Side-chain choices in a minibinder against an HPt domain

The surface this binder covers is largely helical, with hydrophobic patches and an exposed tryptophan set among polar and charged side chains. It belongs to an HPt (histidine-containing phosphotransfer) domain-containing protein from Sphingomonadales, and the 63-residue minibinder lays two helices across it.

Target sequence: MSYEAGNLDMALTAVVGDDPLLIHDLRRAFLESADRQIDMASRARDEAAWKQALWRLRGLSGSFGILPMIALAEEAEQARPGDAKMLKRLRAVLDELAAG

Starting binder: MTIKEKIVAALRRILEDLGAAAKEVKREVREMGNDQDLLDPVDAEHRKFAKTIKEVIERVKAQ

Backbone model:
Amino acid sequence: MSYEAGNLDMALTAVVGDDPLLIHDLRRAFLESADRQIDMASRARDEAAWKQALWRLRGLSGSFGILPMIALAEEAEQARPGDAKMLKRLRAVLDELAAG
Amino acid sequence: MTIKEKIVAALRRILEDLGAAAKEVKREVREMGNDQDLLDPVDAEHRKFAKTIKEVIERVKAQ
């Protein structure tokens, strides 16, 4: 159906166990960093800047096992710099992860 | 190994993975012929995130 609240928390639990304070801190750190990379991608003026931001987002997501963001970042790496539909999709996934 | 030690080990593994990812991004940026203006932001973002993870590690160890 829809992407459920807690998917990010479930991924974090798989990595570090069921500790609410720890998950909260890691969740905030991930969301803040991912948001910054999407913002950097939105400001990219050339292919190098675009790819750098998305490679960073993919690496971050991979380290935490956030599969939907990994897949989307890989797709975005191949899109033209500043692709508005791609940026909208990236923000939508981040918003869904943050809703948990 | 205690639960605390397992959590610290998992967090250190995340730090290692993030470091490897940053290194790979820098390598790819260099292969495109780009230089310092794009490499410095990669290092800055890595340091910011790594600092947060290290602070969490220290909090876990102090419990």
């Amino acid at each position: 159906m829809s992407y459920e609240a807690g998917n990010l928390d479930m991924a974090l639990t798989a990595v570090v166990g069921d500790d609410p304070l720890l998950i909260h801190d890691l969740r905030r750190a991930f969301l803040e960093s991912a948001d910054r990379q999407i913002d950097m991608a939105s400001r990219a003026r050339d292919e190098a800047a675009w790819k750098q931001a998305l490679w960073r987002l993919r690496g971050l997501s991979g380290s935490f096992g956030i599969l939907p963001m990994i897949a989307l970042a890989e797709e975005a790496e191949q899109a033209r710099p500043g692709d508005a539909k791609m940026l909208k999709r990236l923000r939508a996934v981040l918003d869904e992860l943050a809703a948990g | 190994m205690t639960i605390k030690e397992k959590i610290v080990a998992a967090l250190r593994r995340i730090l290692e993975d993030l470091g490897a990812a940053a290194k790979e991004v820098k390598r790819e940026v260099r292969e495109m012929g780009n230089d310092q203006d794009l490499l410095d932001p990669v290092d800055a973002e890595h340091r910011k995130f790594a600092k947060t993870i290290k602070e969490v590690i220290e909090r876990v160890k102090a419990q």

All structures here, and all verdicts on binding, are computed rather than measured. Each candidate alters the running best, which at first is the starting binder.

1. What does I7->K do in the binder's first helix? It makes predicted binding stronger. Isoleucine rests against target V16 and L22, whereas lysine keeps the L22 contact and forms a salt bridge with D19, in a target loop. Its hydrocarbon stem and charged tip probably suit this boundary between greasy and acidic surface. K7 is carried forward.

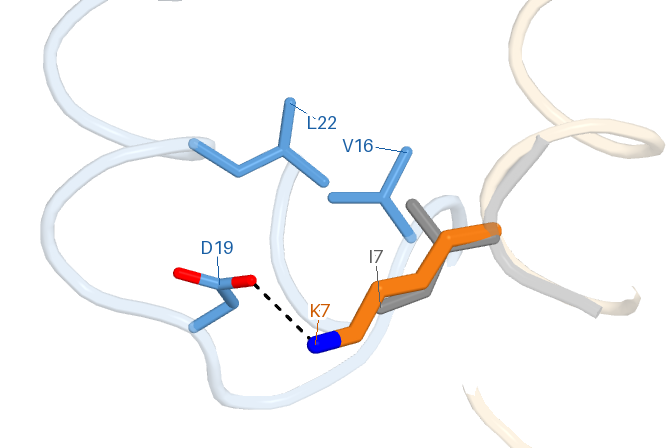
I7->K beside target V16, D19 and L22, with the old side chain gray, the new one orange and target residues blue. Each close-up shows one of several predicted models, with close polar atoms joined by dashes; the text counts only contacts that most of the models share.

2. How does E28->W fare, further along that helix? Predicted binding is weaker, and the substitution is dropped. Glutamate touches only target W55, while tryptophan also reaches A48, K51 and Q52. Binder M32, however, loses target E47, K51 and W55, so the large ring may displace its neighbour.

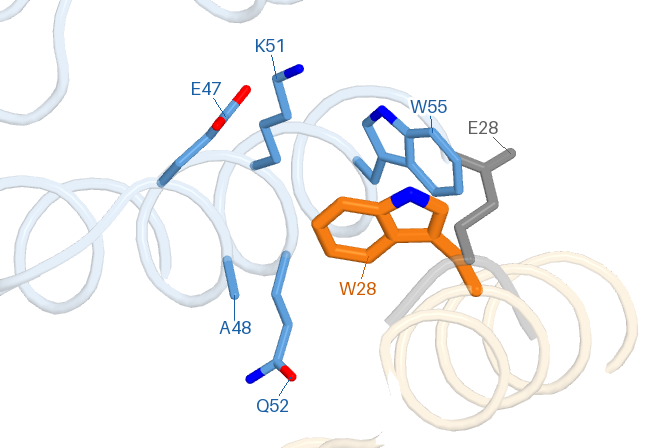
E28->W with target E47, A48, K51, Q52 and W55.

3. What comes of pairing V42->Y with H46->D in the second helix? Predicted binding is about the same, so the running best stands. Tyrosine extends from target Q52 to M40, A53 and R56 and hydrogen-bonds to the A49 backbone. Binder H46 only grazes target R56, whereas D46 and the binder's D43 both form salt bridges with it. Binder E45 loses its contacts with target Q37 and R56, perhaps cancelling these gains.

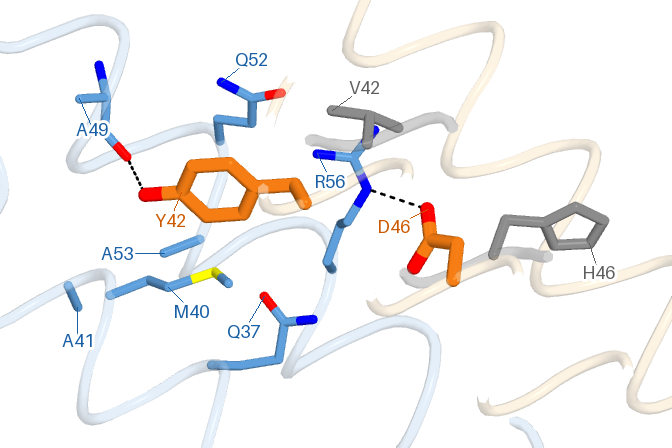
V42->Y and H46->D with target Q37, M40, A49, Q52, A53 and R56.

4. Does reversing a charge with E28->K matter? Yes, predicted binding is stronger, and K28 joins the running best. Both side chains lie against target W55. Elsewhere, binder L38 gains contact with target Q52 and binder E45 loses contact with target R56. These small shifts do not explain the result, though longer-range electrostatics might.

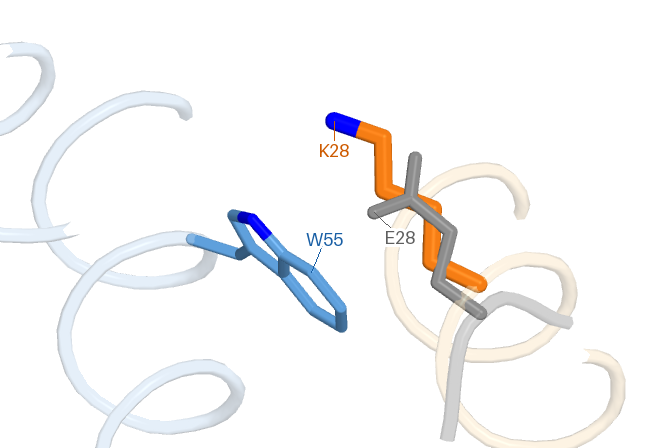
E28->K beside target W55.

5. What happens with P41->I and V56->I, both in the second helix? Together they give stronger predicted binding, and both are kept. The old side chains scarcely reach the target, but I41 meets target M40 and I56 meets target D25. Binder E45 also gains contacts with target M40 and R56. Larger side chains may fill gaps, and replacing proline may adjust the helix, but neither substitution can be credited alone.

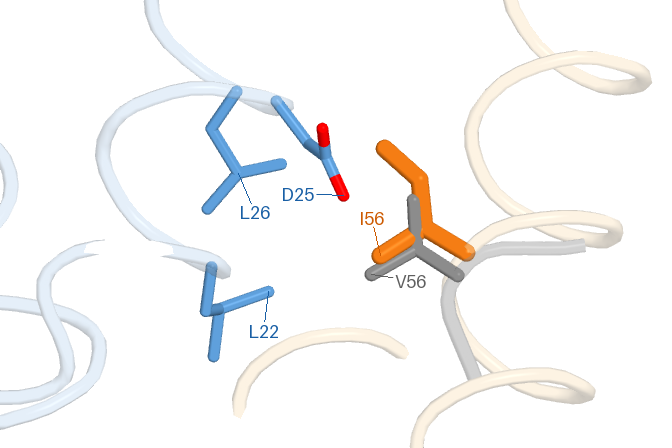
V56->I with target L22, D25 and L26.

6. Does T52->M, on the same helix, make a difference? Predicted binding hardly changes, and T52 stays. Methionine settles against target A29, which threonine only brushes. Binder V25 gains contact with target R56, while binder E45 loses a backbone hydrogen bond to it, so the exchange may simply be even.

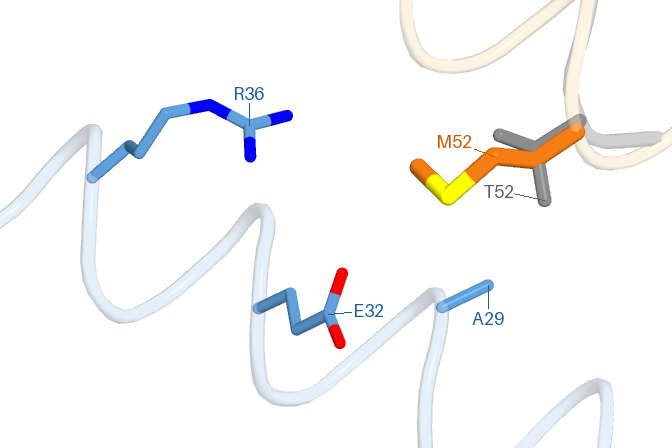
T52->M with target A29, E32 and R36.

7. What about D17->S and F49->H, one in each helix? Predicted binding is stronger with this pair, which enters the running best. Serine hydrogen-bonds to target S63, which aspartate hardly reaches. Histidine gives up phenylalanine's contacts with target A29 and F64, keeps L60 and hydrogen-bonds to S33, while binder L18 picks up target F64. Giving the target's serines polar partners plausibly helps, though each substitution's share is unknown.

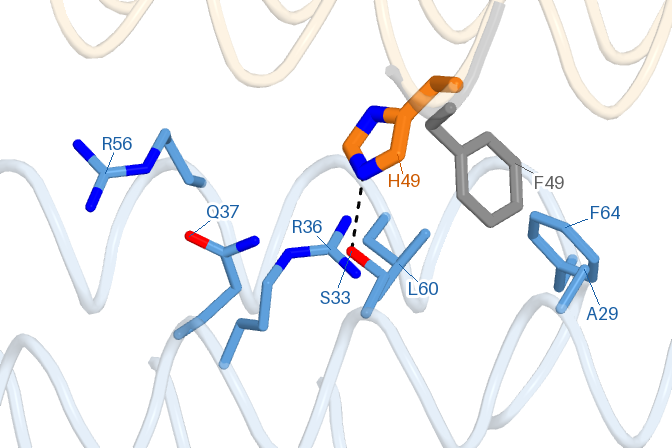
F49->H with target A29, S33, L60 and F64 and their neighbours.

8. How does the first helix respond to V25->R? Predicted binding becomes far weaker, so valine remains. Arginine touches the same target residues, W55 and R56, but binder A21, M32 and L38 lose interactions with target G59, K51 and Q52, respectively. A bulky positive side chain beside the target's R56 probably disturbs the close fit.

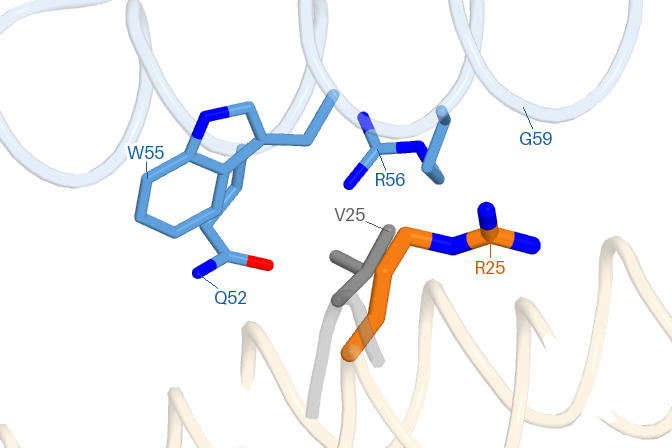
V25->R with target Q52, W55, R56 and G59.

9. What does shortening a side chain with K28->T do? It yields weaker predicted binding, and lysine is retained. Threonine still touches target W55 and even removes a close approach of like charges with target R58. The contacts therefore leave the loss unexplained, although length or positive charge may matter here.

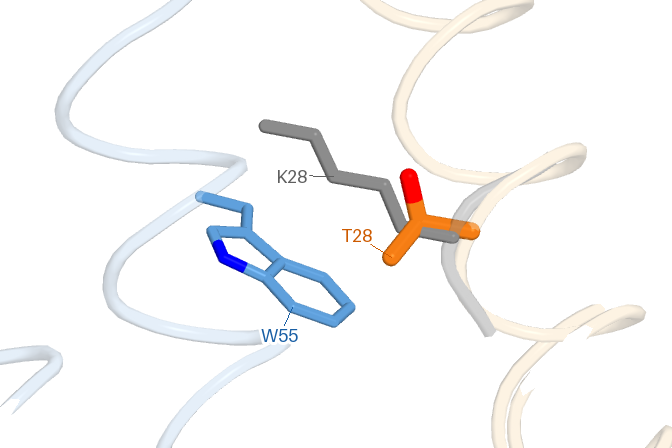
K28->T beside target W55.

10. And K28->R? Predicted binding holds about level, leaving K28 in place. Arginine keeps the contact with target W55 and trades lysine's proximity to target R58 for a salt bridge with target E77. The bridge brings no clear advantage, but the result fits a preference for a long, positive side chain.

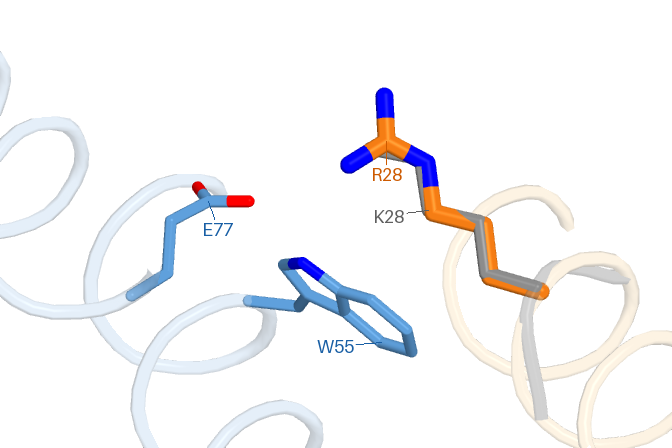
K28->R with target W55 and E77.

11. What follows from combining E45->L and I56->V in the second helix? Predicted binding is far weaker, and the candidate is set aside. It cannot be placed reliably on the target, so its contacts are unknown. Leucine cannot reproduce glutamate's salt bridge to target R36 or its hydrogen bond to Q37, and valine has less reach toward target D25. Since earlier designs accommodate V56, suspicion falls mainly on E45->L, though it is not tested alone.

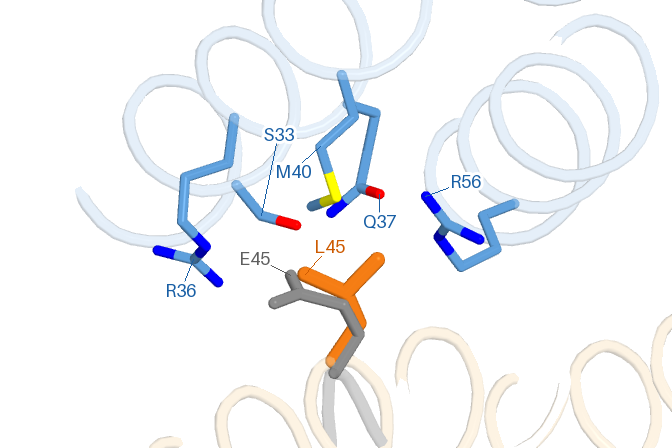
E45->L, laid onto the earlier design's pose, with target S33, R36, Q37, M40 and R56.

12. How do M32->A in the first helix and V42->T in the second act together? They leave predicted binding essentially unchanged, and neither is adopted. Alanine gives up methionine's contacts with target E47, A48, K51 and W55. Threonine hydrogen-bonds to target Q52 and R56, where valine merely leans on Q52. Either the new bonds compensate, or methionine contributes less than its contacts suggest.

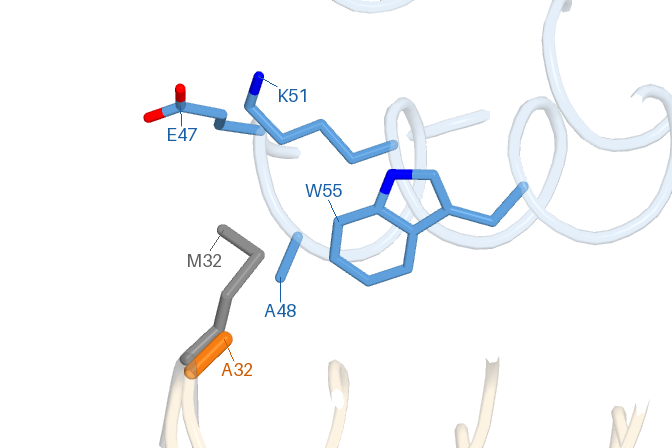
M32->A with target E47, A48, K51 and W55.

13. What does an aromatic ring do in K7->F? The result is far weaker predicted binding, so K7 stays. No trustworthy bound arrangement emerges to show new contacts. Phenylalanine cannot form lysine's salt bridge with target D19, but neither can the starting isoleucine, so the rigid ring may also fit poorly beside target L22.

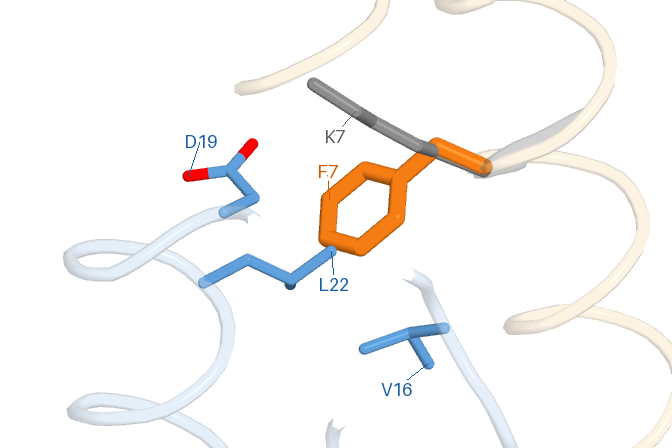
K7->F, laid onto the earlier design's pose, with target V16, D19 and L22.

14. Does removing a side chain with S17->G change anything? Predicted binding is much the same, and the running best keeps serine. Glycine still hydrogen-bonds to target S63, using its backbone, and binder I14 gains contact with target L26. The binder's serine hydroxyl thus appears dispensable.

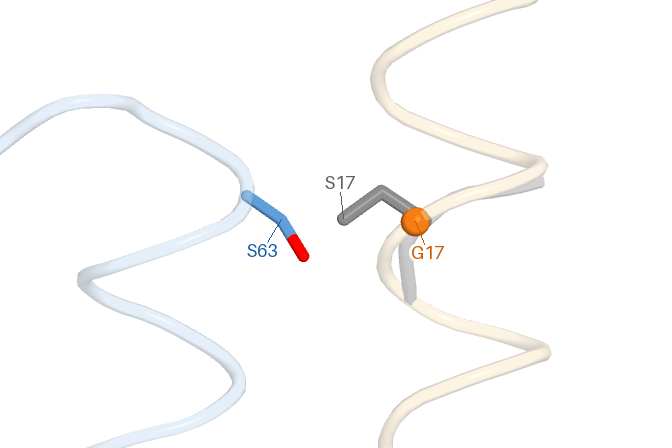
S17->G beside target S63.

15. Where do I14->M and K28->Q, both in the first helix, lead? They lead to weaker predicted binding and are not kept. Methionine retains target F64 but exchanges V15 for L26. Glutamine stays on target W55, without lysine's charge near target R58. The result agrees with a preference for positive charge at binder position 28, but altered packing at position 14 could equally be responsible.

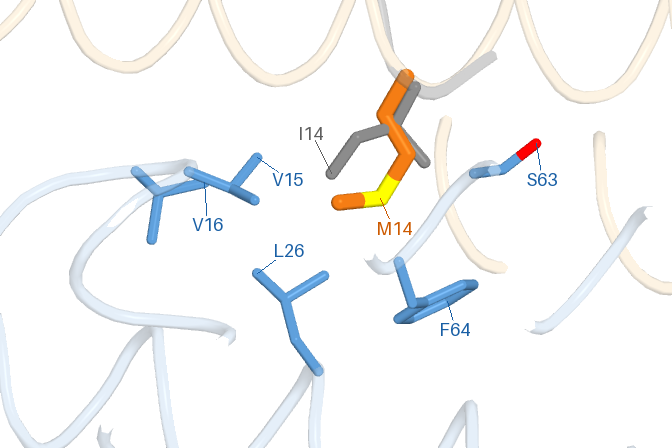
I14->M with target V15, V16, L26, S63 and F64.

16. What is the effect of M32->Y? Predicted binding is neither clearly stronger nor weaker, so M32 remains. Tyrosine covers the same target residues, E47, A48, K51 and W55, and adds a hydrogen bond to E47. Taken with the alanine candidate, this suggests a tolerant position.

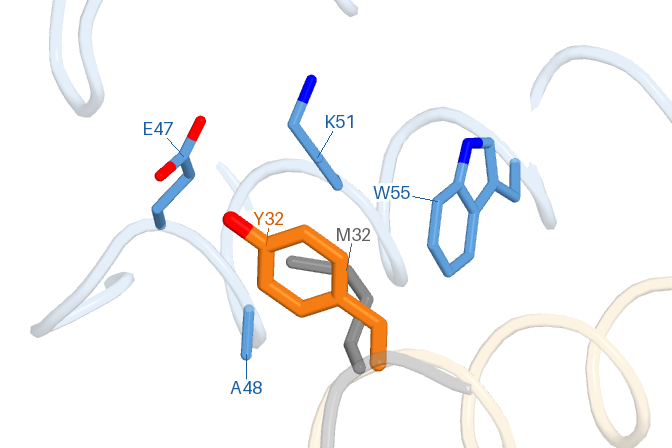
M32->Y with target E47, A48, K51 and W55.

17. How does K7->R compare? It gives similar predicted binding, and the running best is unchanged. Arginine preserves the salt bridge to target D19 and the contact with L22, while also touching target G17 and hydrogen-bonding to the V16 backbone. The shared positive charge seems to count for more than these extras.

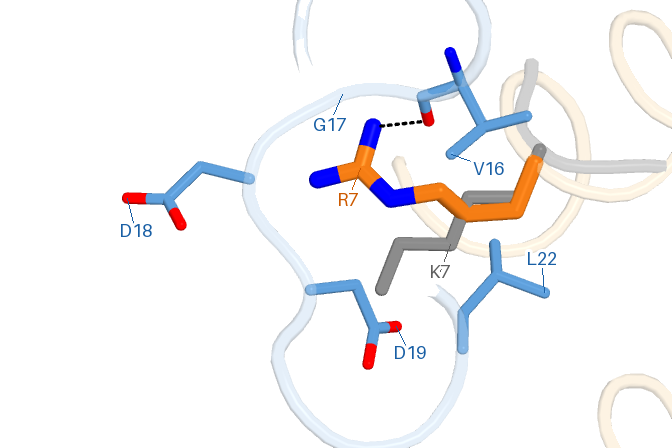
K7->R with target V16, G17, D18, D19 and L22.

The best design overall is candidate 7, which carries I7->K, D17->S, E28->K, P41->I, F49->H and V56->I. Its predicted binding is far stronger than the starting binder's, and its interface is modelled with confidence.

Final binder: MTIKEKKVAALRRILESLGAAAKEVKRKVREMGNDQDLLDIVDAEHRKHAKTIKEIIERVKAQ

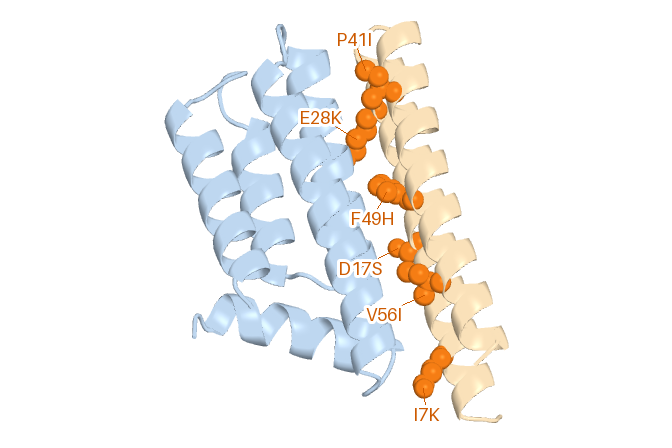
The whole final complex, with the target pale blue, the binder pale orange and side chains that differ from the start as orange spheres.

What, then, does this target want from a binder? Along the first helix, the predictions favor long, positive side chains at position 7, paired with target D19, and at position 28, against target W55. Lysine and arginine serve about equally at both. Between them, binder L11, I14 and L18 cover the hydrophobic surface of target V15, L22, L26, L60 and F64. A small residue at binder position 17 suits target S63, and a compact valine at 25 fits against target W55 and R56.

Along the second helix, the favored design pairs binder E45 with target R36 and Q37, binder H49 with target S33, and binder I56 and R59 with target D25. Support for the choices at 41, 45, 49 and 56 comes only from paired substitutions, and I41 no longer touches target M40 in the final model. Extra contacts at binder positions 32, 42, 46 and 52 bring no clear predicted gain. The predictions favor avoiding phenylalanine at 7, arginine at 25, and glutamate, tryptophan or threonine at 28, and they probably favor keeping the acidic side chain at 45.